Nanobody substitutions against a Halobacteria Lrp/AsnC family transcriptional regulator

The target is an Lrp/AsnC family transcriptional regulator from Halobacteria: MDMANIRLNDADEAILQHLRDGRVTAAFLAKRTDWEREYLTQRLIRLDEHDLVQNLEGVGLYELLDEPVQA

The starting binder is a nanobody (VHH): EVQLLESGGGEVQPGGSLRLSCAASGFTLSENYMSWYRQAPGKQREWVSVITTSGRTYYAESVKGRFTISRDNAKNTLYLQMSSLRAEDTAVYYCAKGNDGGDPGRGGSRMYWGQGTLVTVKP

A model of the two together, with the target as the first chain:
């Protein structure tokens, strides 16, 4: 099913790649990438609004719900 | 140029209330994800709340039920209504805007920040 048509940037792609390996937090991603924790938080919230990820129990632990269609 | 000007901070007693404002200029507030962050002395800046372009609101668990984010699009102003304040809410509060429509690129800030407004909850 073709679930998402939002524009993704490099940070979004890195987040989704890590989520394929398991659940993440913004703090975890900040240690594994070059982006700041605050920026990663904003990207995670955006992905959550578009139903690609979800914030488990509202505590900032995210898991993948769906992947955007790749070209 | 993007500017964010916070106001409304001050000293309050535990259980008290404050309303923070963030006047935005240089962009349309309702077309952006707008957030509040806070930084207590000696701690990392932490996310508090966000209002999305569609008007959905989300909160950090530590403030859920006590804080309300809102906006007034006609005034291009973001608000944070804080109630039932506790000592742990003492912090500098920041209004923040991120890039949400294009690739943020490399280097430089990916977030725009105000100068902050201090909230002190005294015993």
């Amino acid at each position: 099913m073709d679930m998402a048509n939002i524009r993704l940037n490099d940070a979004d792609e890195a987040i989704l790649q890590h989520l394929r390996d398991g659940r993440v937090t913004a703090a975890f991603l900040a240690k594994r990438t070059d982006w700041e924790r605050e920026y990663l938080t904003q990207r995670l919230i955006r992905l959550d609004e578009h139903d690609l990820v979800q914030n488990l129990e509202g505590v900032g632990l995210y898991e993948l719900l769906d992947e955007p269609v790749q070209a | 140029e993007v500017q964010l000007l916070e106001s409304g901070g001050g000293e309050v007693q535990p259980g008290g209330s404050l309303r923070l404002s963030c006047a935005a200029s240089g962009f349309t507030l309702s077309e952006n994800y707008m957030s509040w962050y806070r930084q207590a002395p000696g701690k990392q800046r932490e996310w508090v709340s966000v209002i999305t372009t569609s008007g959905r609101t989300y909160y950090a668990e530590s403030v859920k039920g006590r804080f309300t984010i809102s906006r007034d699009n006609a005034k291009n102003t973001l608000y944070l209504q804080m109630s039932s304040l506790r000592a742990e809410d003492t912090a500098v509060y920041y209004c923040a805007k991120g890039n949400d429509g294009g690739d943020p690129g490399r280097g430089g800030s990916r977030m725009y920040w105000g100068q902050g407004t201090l909230v002190t909850v005294k015993p």

The site centres on a helical stretch of the target from R37 to H50. At the start, the binder's framework meets target R37, E38, T41 and I45, CDR1 and CDR2 reach target E49, and CDR3 rests on target Y39. Numbering is sequential along each chain, not by an antibody scheme.

Every structure and outcome here comes from computational prediction, with no experiment behind it. Each step makes substitutions in the best binder so far, called the reference.

Step 1 changes R to E at position 110 in CDR3, where the arginine lies against target Y39. The variant is predicted to bind worse. It has no reliable pose, though repulsion from target D34 and E36 is a plausible cause.

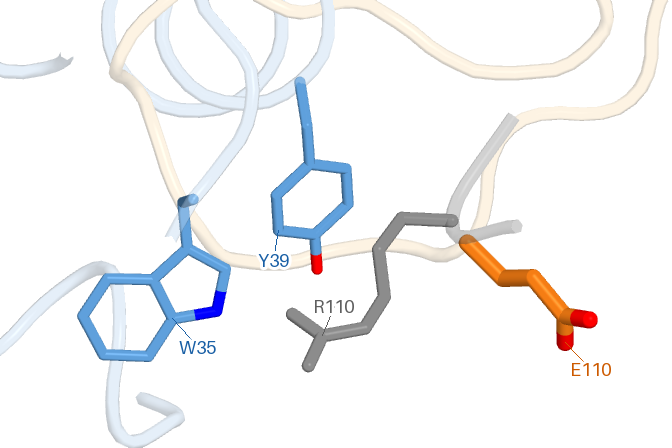
R to E at binder position 110 near target W35 and Y39, with the old side chain gray, the new one orange and target residues blue. Only one of the repeated predictions is pictured each time, with dashes for its possible hydrogen bonds; only those that persist from model to model count as bonds in the text.

Step 2 combines R to H at position 56 in CDR2 with G to N at position 98 in CDR3. The old residues graze target E49 and Q42, respectively. The pair is expected to reduce affinity. The complex is too uncertain to show which substitution is responsible.

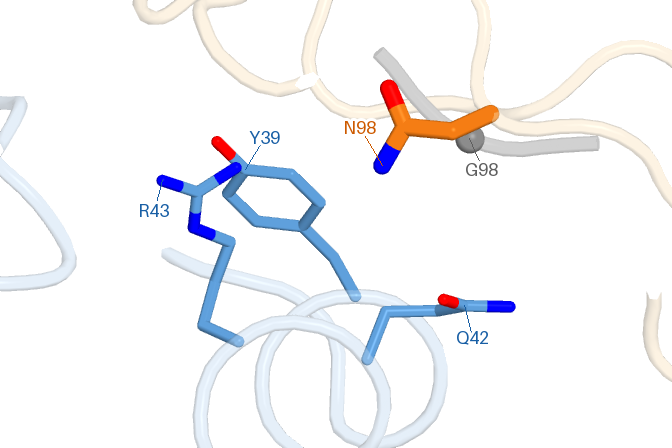
G to N at binder position 98, with target Y39, Q42 and R43.

Step 3 makes two CDR2 substitutions, T to N at position 52 and R to N at position 56. T52 touches and hydrogen-bonds to target E49, which R56 just reaches. Predicted binding is worse, and no dependable pose emerges. Disturbing a hydrogen bond and removing a positive charge beside the glutamate could both matter.

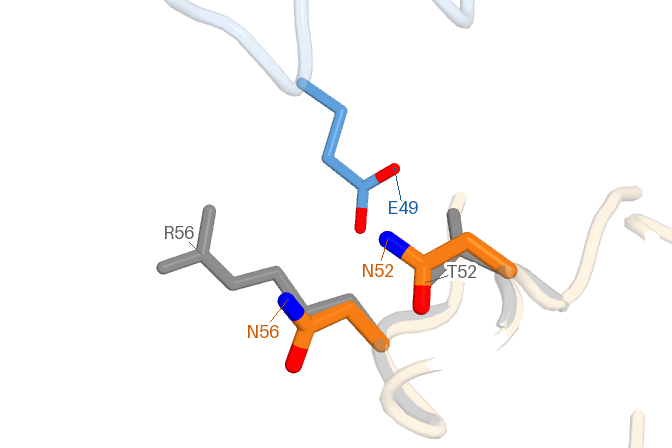
T to N at binder position 52 and R to N at position 56, with target E49.

Step 4 changes D to T at position 103 and R to S at position 110, both in CDR3. D103 has no consistent target contact, while R110 leans on target Y39. Affinity is expected to fall. The new contacts are uncertain, but serine may be too short to cover the tyrosine.

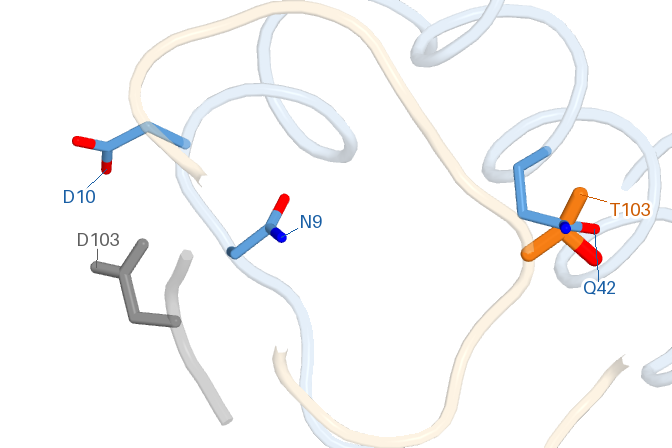
D to T at binder position 103, with target N9, D10 and Q42.

Step 5 changes S to T at position 109, a CDR3 residue with no lasting hold on the target. This variant is predicted to bind worse, so the starting design remains the reference. It cannot be placed reliably, and the contacts do not explain the cost of an added methyl group.

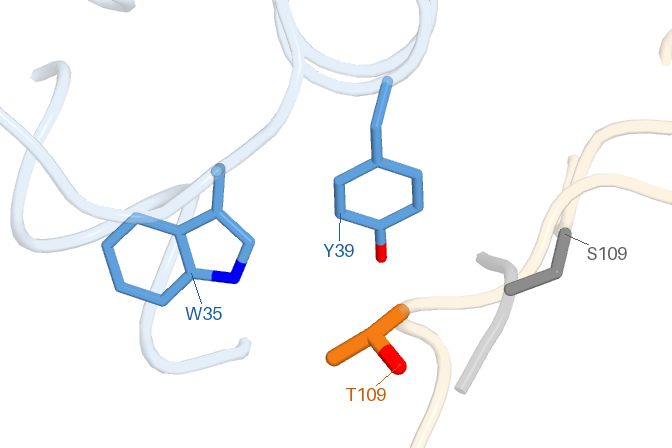
S to T at binder position 109, with target W35 and Y39.

Step 6 pairs P to R at position 104 with R to Q at position 110 in CDR3. P104 makes no regular target contact, and R110 lies against target Y39. The pair is expected to enhance affinity greatly, and the variant becomes the reference. Q110 hydrogen-bonds to the backbone of target D34 and E36 and nestles against W35, E36 and Y39. Binder R104 touches target D34, and binder R45 gains a salt bridge to target E38. A neutral amide seems well suited to the target loop's exposed backbone, although this step cannot divide the credit.

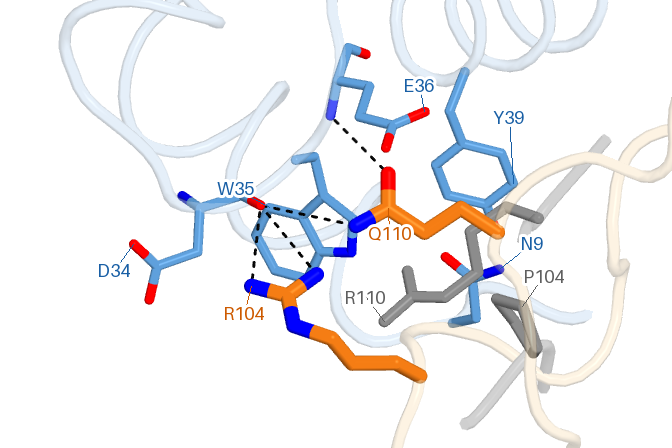
R to Q at binder position 110 and P to R at position 104, with target D34, W35, E36 and Y39.

Step 7 changes T to Y at position 52 and R to Y at position 56. The threonine hydrogen-bonds to target E49, and the arginine brushes it. The variant is predicted to bind much worse. It adopts a different pose, with Y52 against target T33, D34 and W35 and Y56 hydrogen-bonded to target R32. Two bulky rings probably cannot fit the original arrangement around E49.

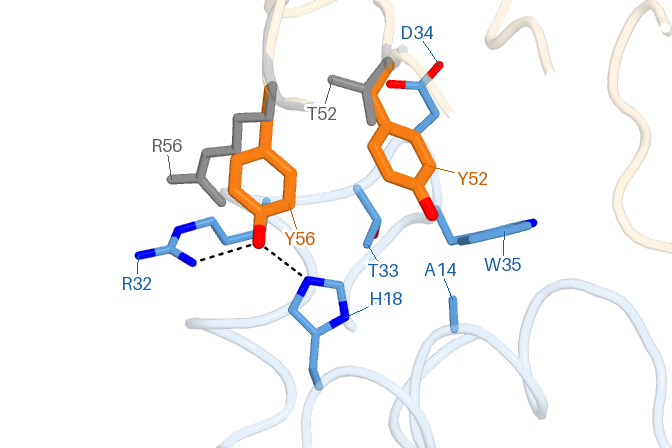
T to Y at binder position 52 and R to Y at position 56, with target R32, T33, D34 and W35.

Step 8 changes M to F at position 111 in CDR3, where methionine sits against target E38 and Y39. A large loss of affinity is expected. No trustworthy pose results, perhaps because a rigid ring cannot fit where the flexible chain does.

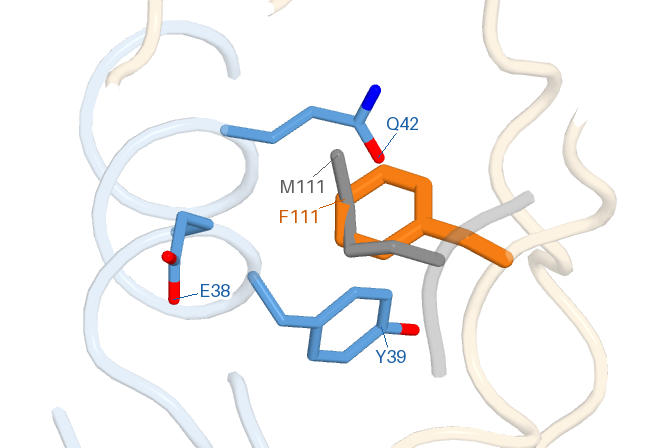
M to F at binder position 111, with target E38, Y39 and Q42.

Step 9 combines S to I at position 54 in CDR2 with G to R at position 102 in CDR3. S54 hydrogen-bonds to target E49, and G102 skims target N9 and Y39. Together they are expected to reduce affinity. I54 only grazes E49, R102 only grazes N9, and binder D100 loses its backbone hydrogen bond to N9. The lost bonds may outweigh the relief of binder D103 no longer sitting near the like charge of target D10.

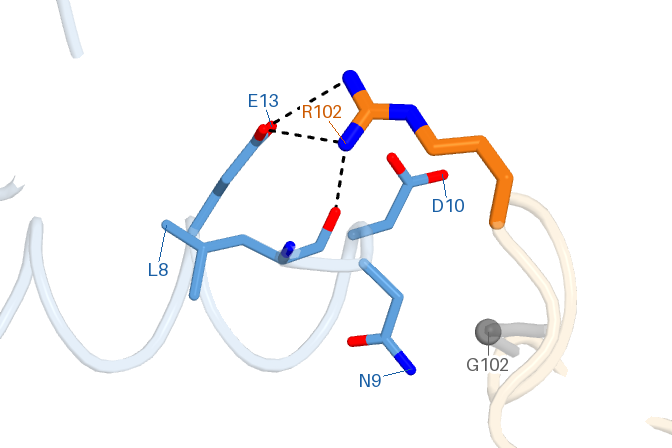
G to R at binder position 102, with target L8, N9, D10 and E13.

Step 10 changes D to R at position 100 and Q to E at position 110 in CDR3. D100 forms a salt bridge with target R43 and a backbone hydrogen bond to N9, while Q110 holds the target's D34 to E36 loop. Predicted binding is far worse, with no credible pose. Both substitutions probably bring like charges together, arginine by target R43 and glutamate by the acidic loop.

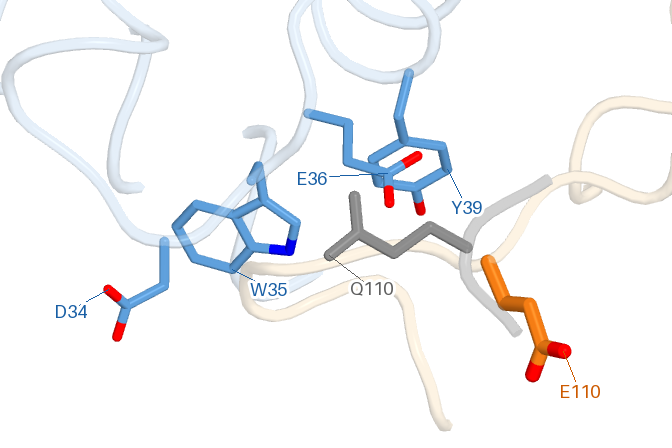
Q to E at binder position 110, with target D34, W35, E36 and Y39.

Step 11 changes Y to H at position 58 in CDR2 and G to P at position 98 in CDR3. Y58 has only slight contact with target E49, as G98 does with target Y39 and Q42. The variant is predicted to bind better and becomes the reference. H58 hydrogen-bonds to E49, and P98 rests on Q42. Either gain might offset the loss of binder Y33's hydrogen bond to E49 and binder V50's contact with target I45. Binder D103 also ceases to crowd the like-charged target D10.

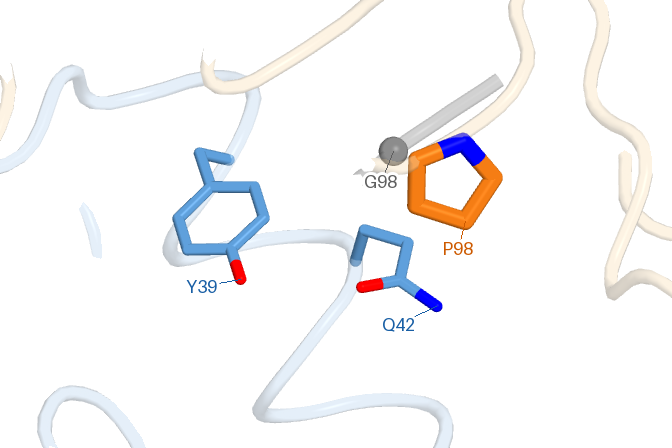
G to P at binder position 98, with target Y39 and Q42.

Step 12 pairs Y to P at position 33 in CDR1 with D to R at position 103. Y33 lies across target R46 and E49 and hydrogen-bonds to H50, whereas D103 hardly reaches target W35. The pair is expected to reduce affinity sharply. The pose is unresolved, but losing the tyrosine seems the likelier cause, since proline offers neither its aromatic surface nor its hydroxyl.

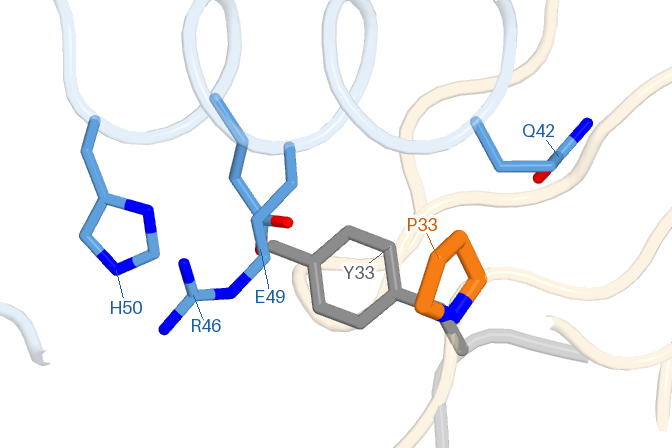
Y to P at binder position 33, with target Q42, R46, E49 and H50.

Step 13 changes R to G at position 104, where the arginine now touches target D10 and W35. This substitution is expected to enhance affinity and is carried forward. The backbones of binder G104, G101 and G102 hydrogen-bond to target W35, N9 and the D10 backbone, respectively. Binder R106 settles against W35, while binder D100 gives up its bond to N9. Glycine's flexibility probably lets the CDR3 main chain lie closer to the target.

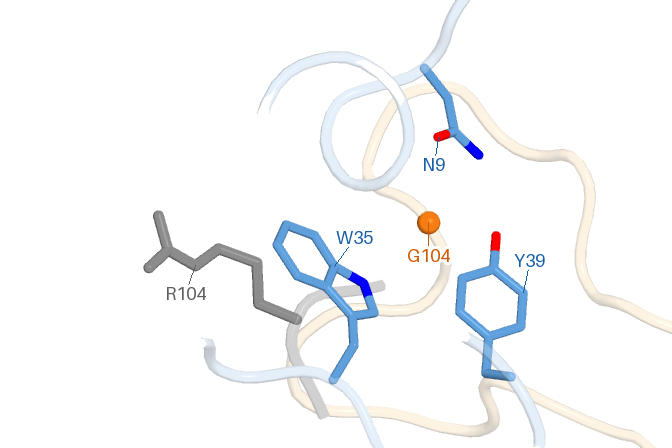
R to G at binder position 104, with target N9, W35 and Y39.

Step 14 changes P to M at position 98 and D to Q at position 100. P98 contacts target Q42, and D100 forms the salt bridge to target R43. Predicted affinity is essentially unchanged, so the reference stays. M98 covers target Y39 and Q42, and binder S35 and Y37 gain hydrogen bonds to Q42. However, Q100 scarcely reaches R43, binder Y33 leaves target E49, and binder R106 loses a salt bridge to target D34. The gains and losses appear to cancel.

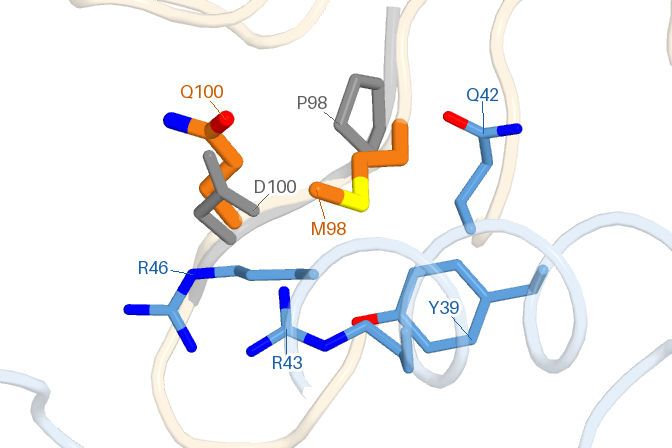
P to M at binder position 98 and D to Q at position 100, with target Y39, Q42, R43 and R46.

Step 15 combines S to A at position 35 in CDR1 with P to Q at position 98. S35 has no persistent target contact, and P98 rests on target Q42. The result is predicted to bind better and takes over as the reference. A35 only brushes Q42, while Q98 lies against target Y39 and Q42 and hydrogen-bonds to R43. Binder Y37 gains a hydrogen bond to Q42, and binder M111 gains contact with target E38. The Y33 and R106 losses of step 14 recur, but engaging R43 through both Q98 and D100 may tip the balance. Neither substitution is tested alone.

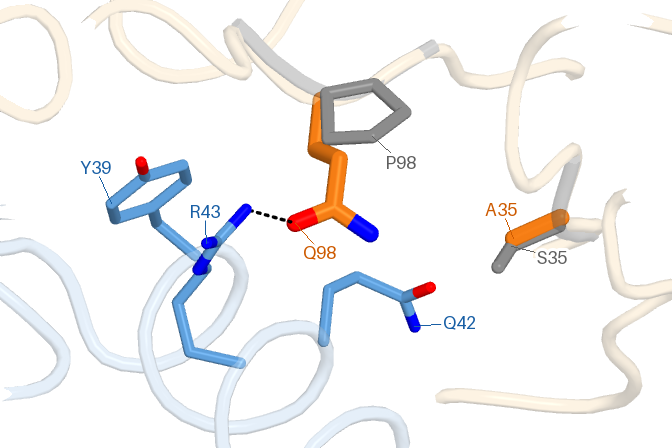
P to Q at binder position 98 and S to A at position 35, with target Y39, Q42 and R43.

Step 16 changes R to A at position 106 and M to V at position 111 in CDR3. R106 leans on target W35, and M111 on target E38, Y39 and Q42. Expected affinity drops steeply. There is no reliable pose to inspect, but both shorter side chains probably leave target surface uncovered.

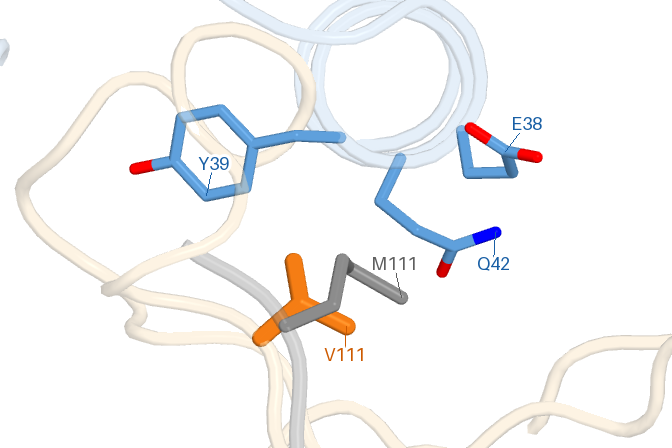
M to V at binder position 111, with target E38, Y39 and Q42.

Step 17 changes Q to L at position 110. The glutamine hydrogen-bonds to the backbone of target D34 and E36 and touches W35 and Y39. The variant is predicted to bind much worse. L110 keeps only the Y39 contact, and binder Q98, G102 and R106 lose their respective contacts with target Y39, D10 and W35. Leucine is similar in size but has no amide, which suggests that the hydrogen bonds anchor much of CDR3.

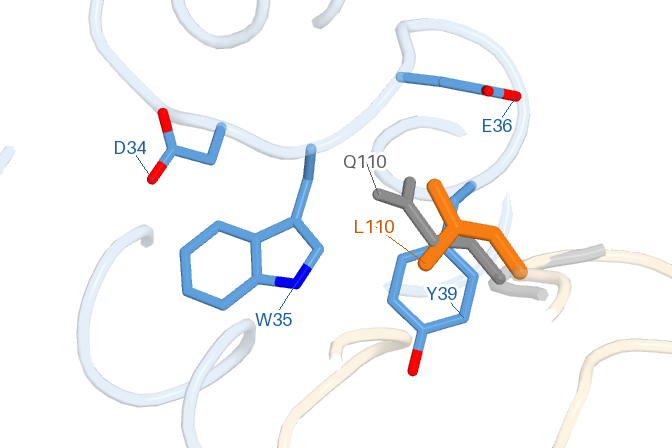
Q to L at binder position 110, with target D34, W35, E36 and Y39.

Step 18 pairs D to H at position 100 with R to N at position 106. The old residues supply the salt bridge to target R43 and a contact with target W35. The pair is expected to reduce affinity greatly, and the pose is uncertain. Step 14 absorbs the loss of D100 alongside new contacts, so the trouble here may be an uncompensated loss, the shorter residue at 106, or both.

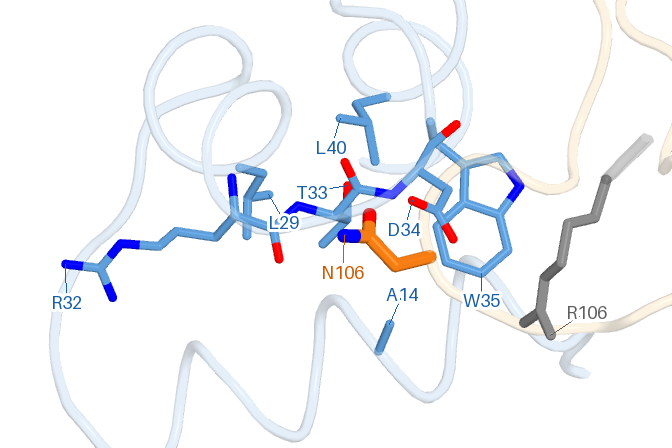
R to N at binder position 106, with target R32, T33, D34 and W35.

Step 19 changes Q to F at position 110, where glutamine bonds to the target's D34 to E36 loop and touches Y39. Much weaker binding is predicted. The variant has no convincing placement, plausibly because phenylalanine adds bulk and cannot make the amide's hydrogen bonds.

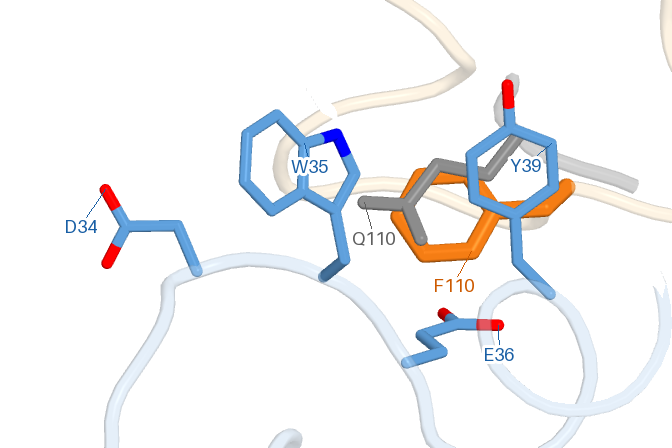
Q to F at binder position 110, with target D34, W35, E36 and Y39.

The best design overall comes from step 15 and is predicted to bind far better than the start, with a confidently modelled interface. Its net substitutions are S to A at position 35, Y to H at position 58, G to Q at position 98, P to G at position 104 and R to Q at position 110.

Its sequence is: EVQLLESGGGEVQPGGSLRLSCAASGFTLSENYMAWYRQAPGKQREWVSVITTSGRTHYAESVKGRFTISRDNAKNTLYLQMSSLRAEDTAVYYCAKQNDGGDGGRGGSQMYWGQGTLVTVKP

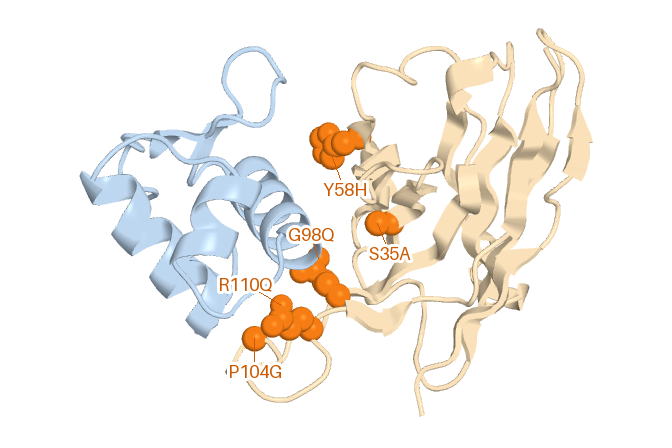
The whole final complex, with the target pale blue, the binder pale orange and side chains that differ from the start as orange spheres.

The predictions favor a CDR3 that hydrogen-bonds to the target's loops while covering W35 and Y39. The clearest preferences, each supported by a single substitution, are glutamine at binder position 110 for the backbone of target D34 and E36, glycine at 104 for a close main-chain approach, and flexible methionine at 111 against target E38, Y39 and Q42. Paired substitutions suggest a long polar residue at 98 and an acid at 100, both facing target R43, and a long side chain at 106 against W35.

Along the helix, the favored design keeps aromatic Y33 on target R46 and surrounds target E49 with small T52, positive R56 and hydrogen-bonding H58. Framework residues Y37, Q44, R45, W47 and W113 contact the target between R37 and I45, though none is varied here. The predictions disfavor acidic or hydrophobic residues at 110 and an aromatic ring at 111. On the weaker evidence of pairs, they also argue against tyrosines at 52 and 56, proline at 33, a positive charge at 100, and shortened side chains at 106 and 111.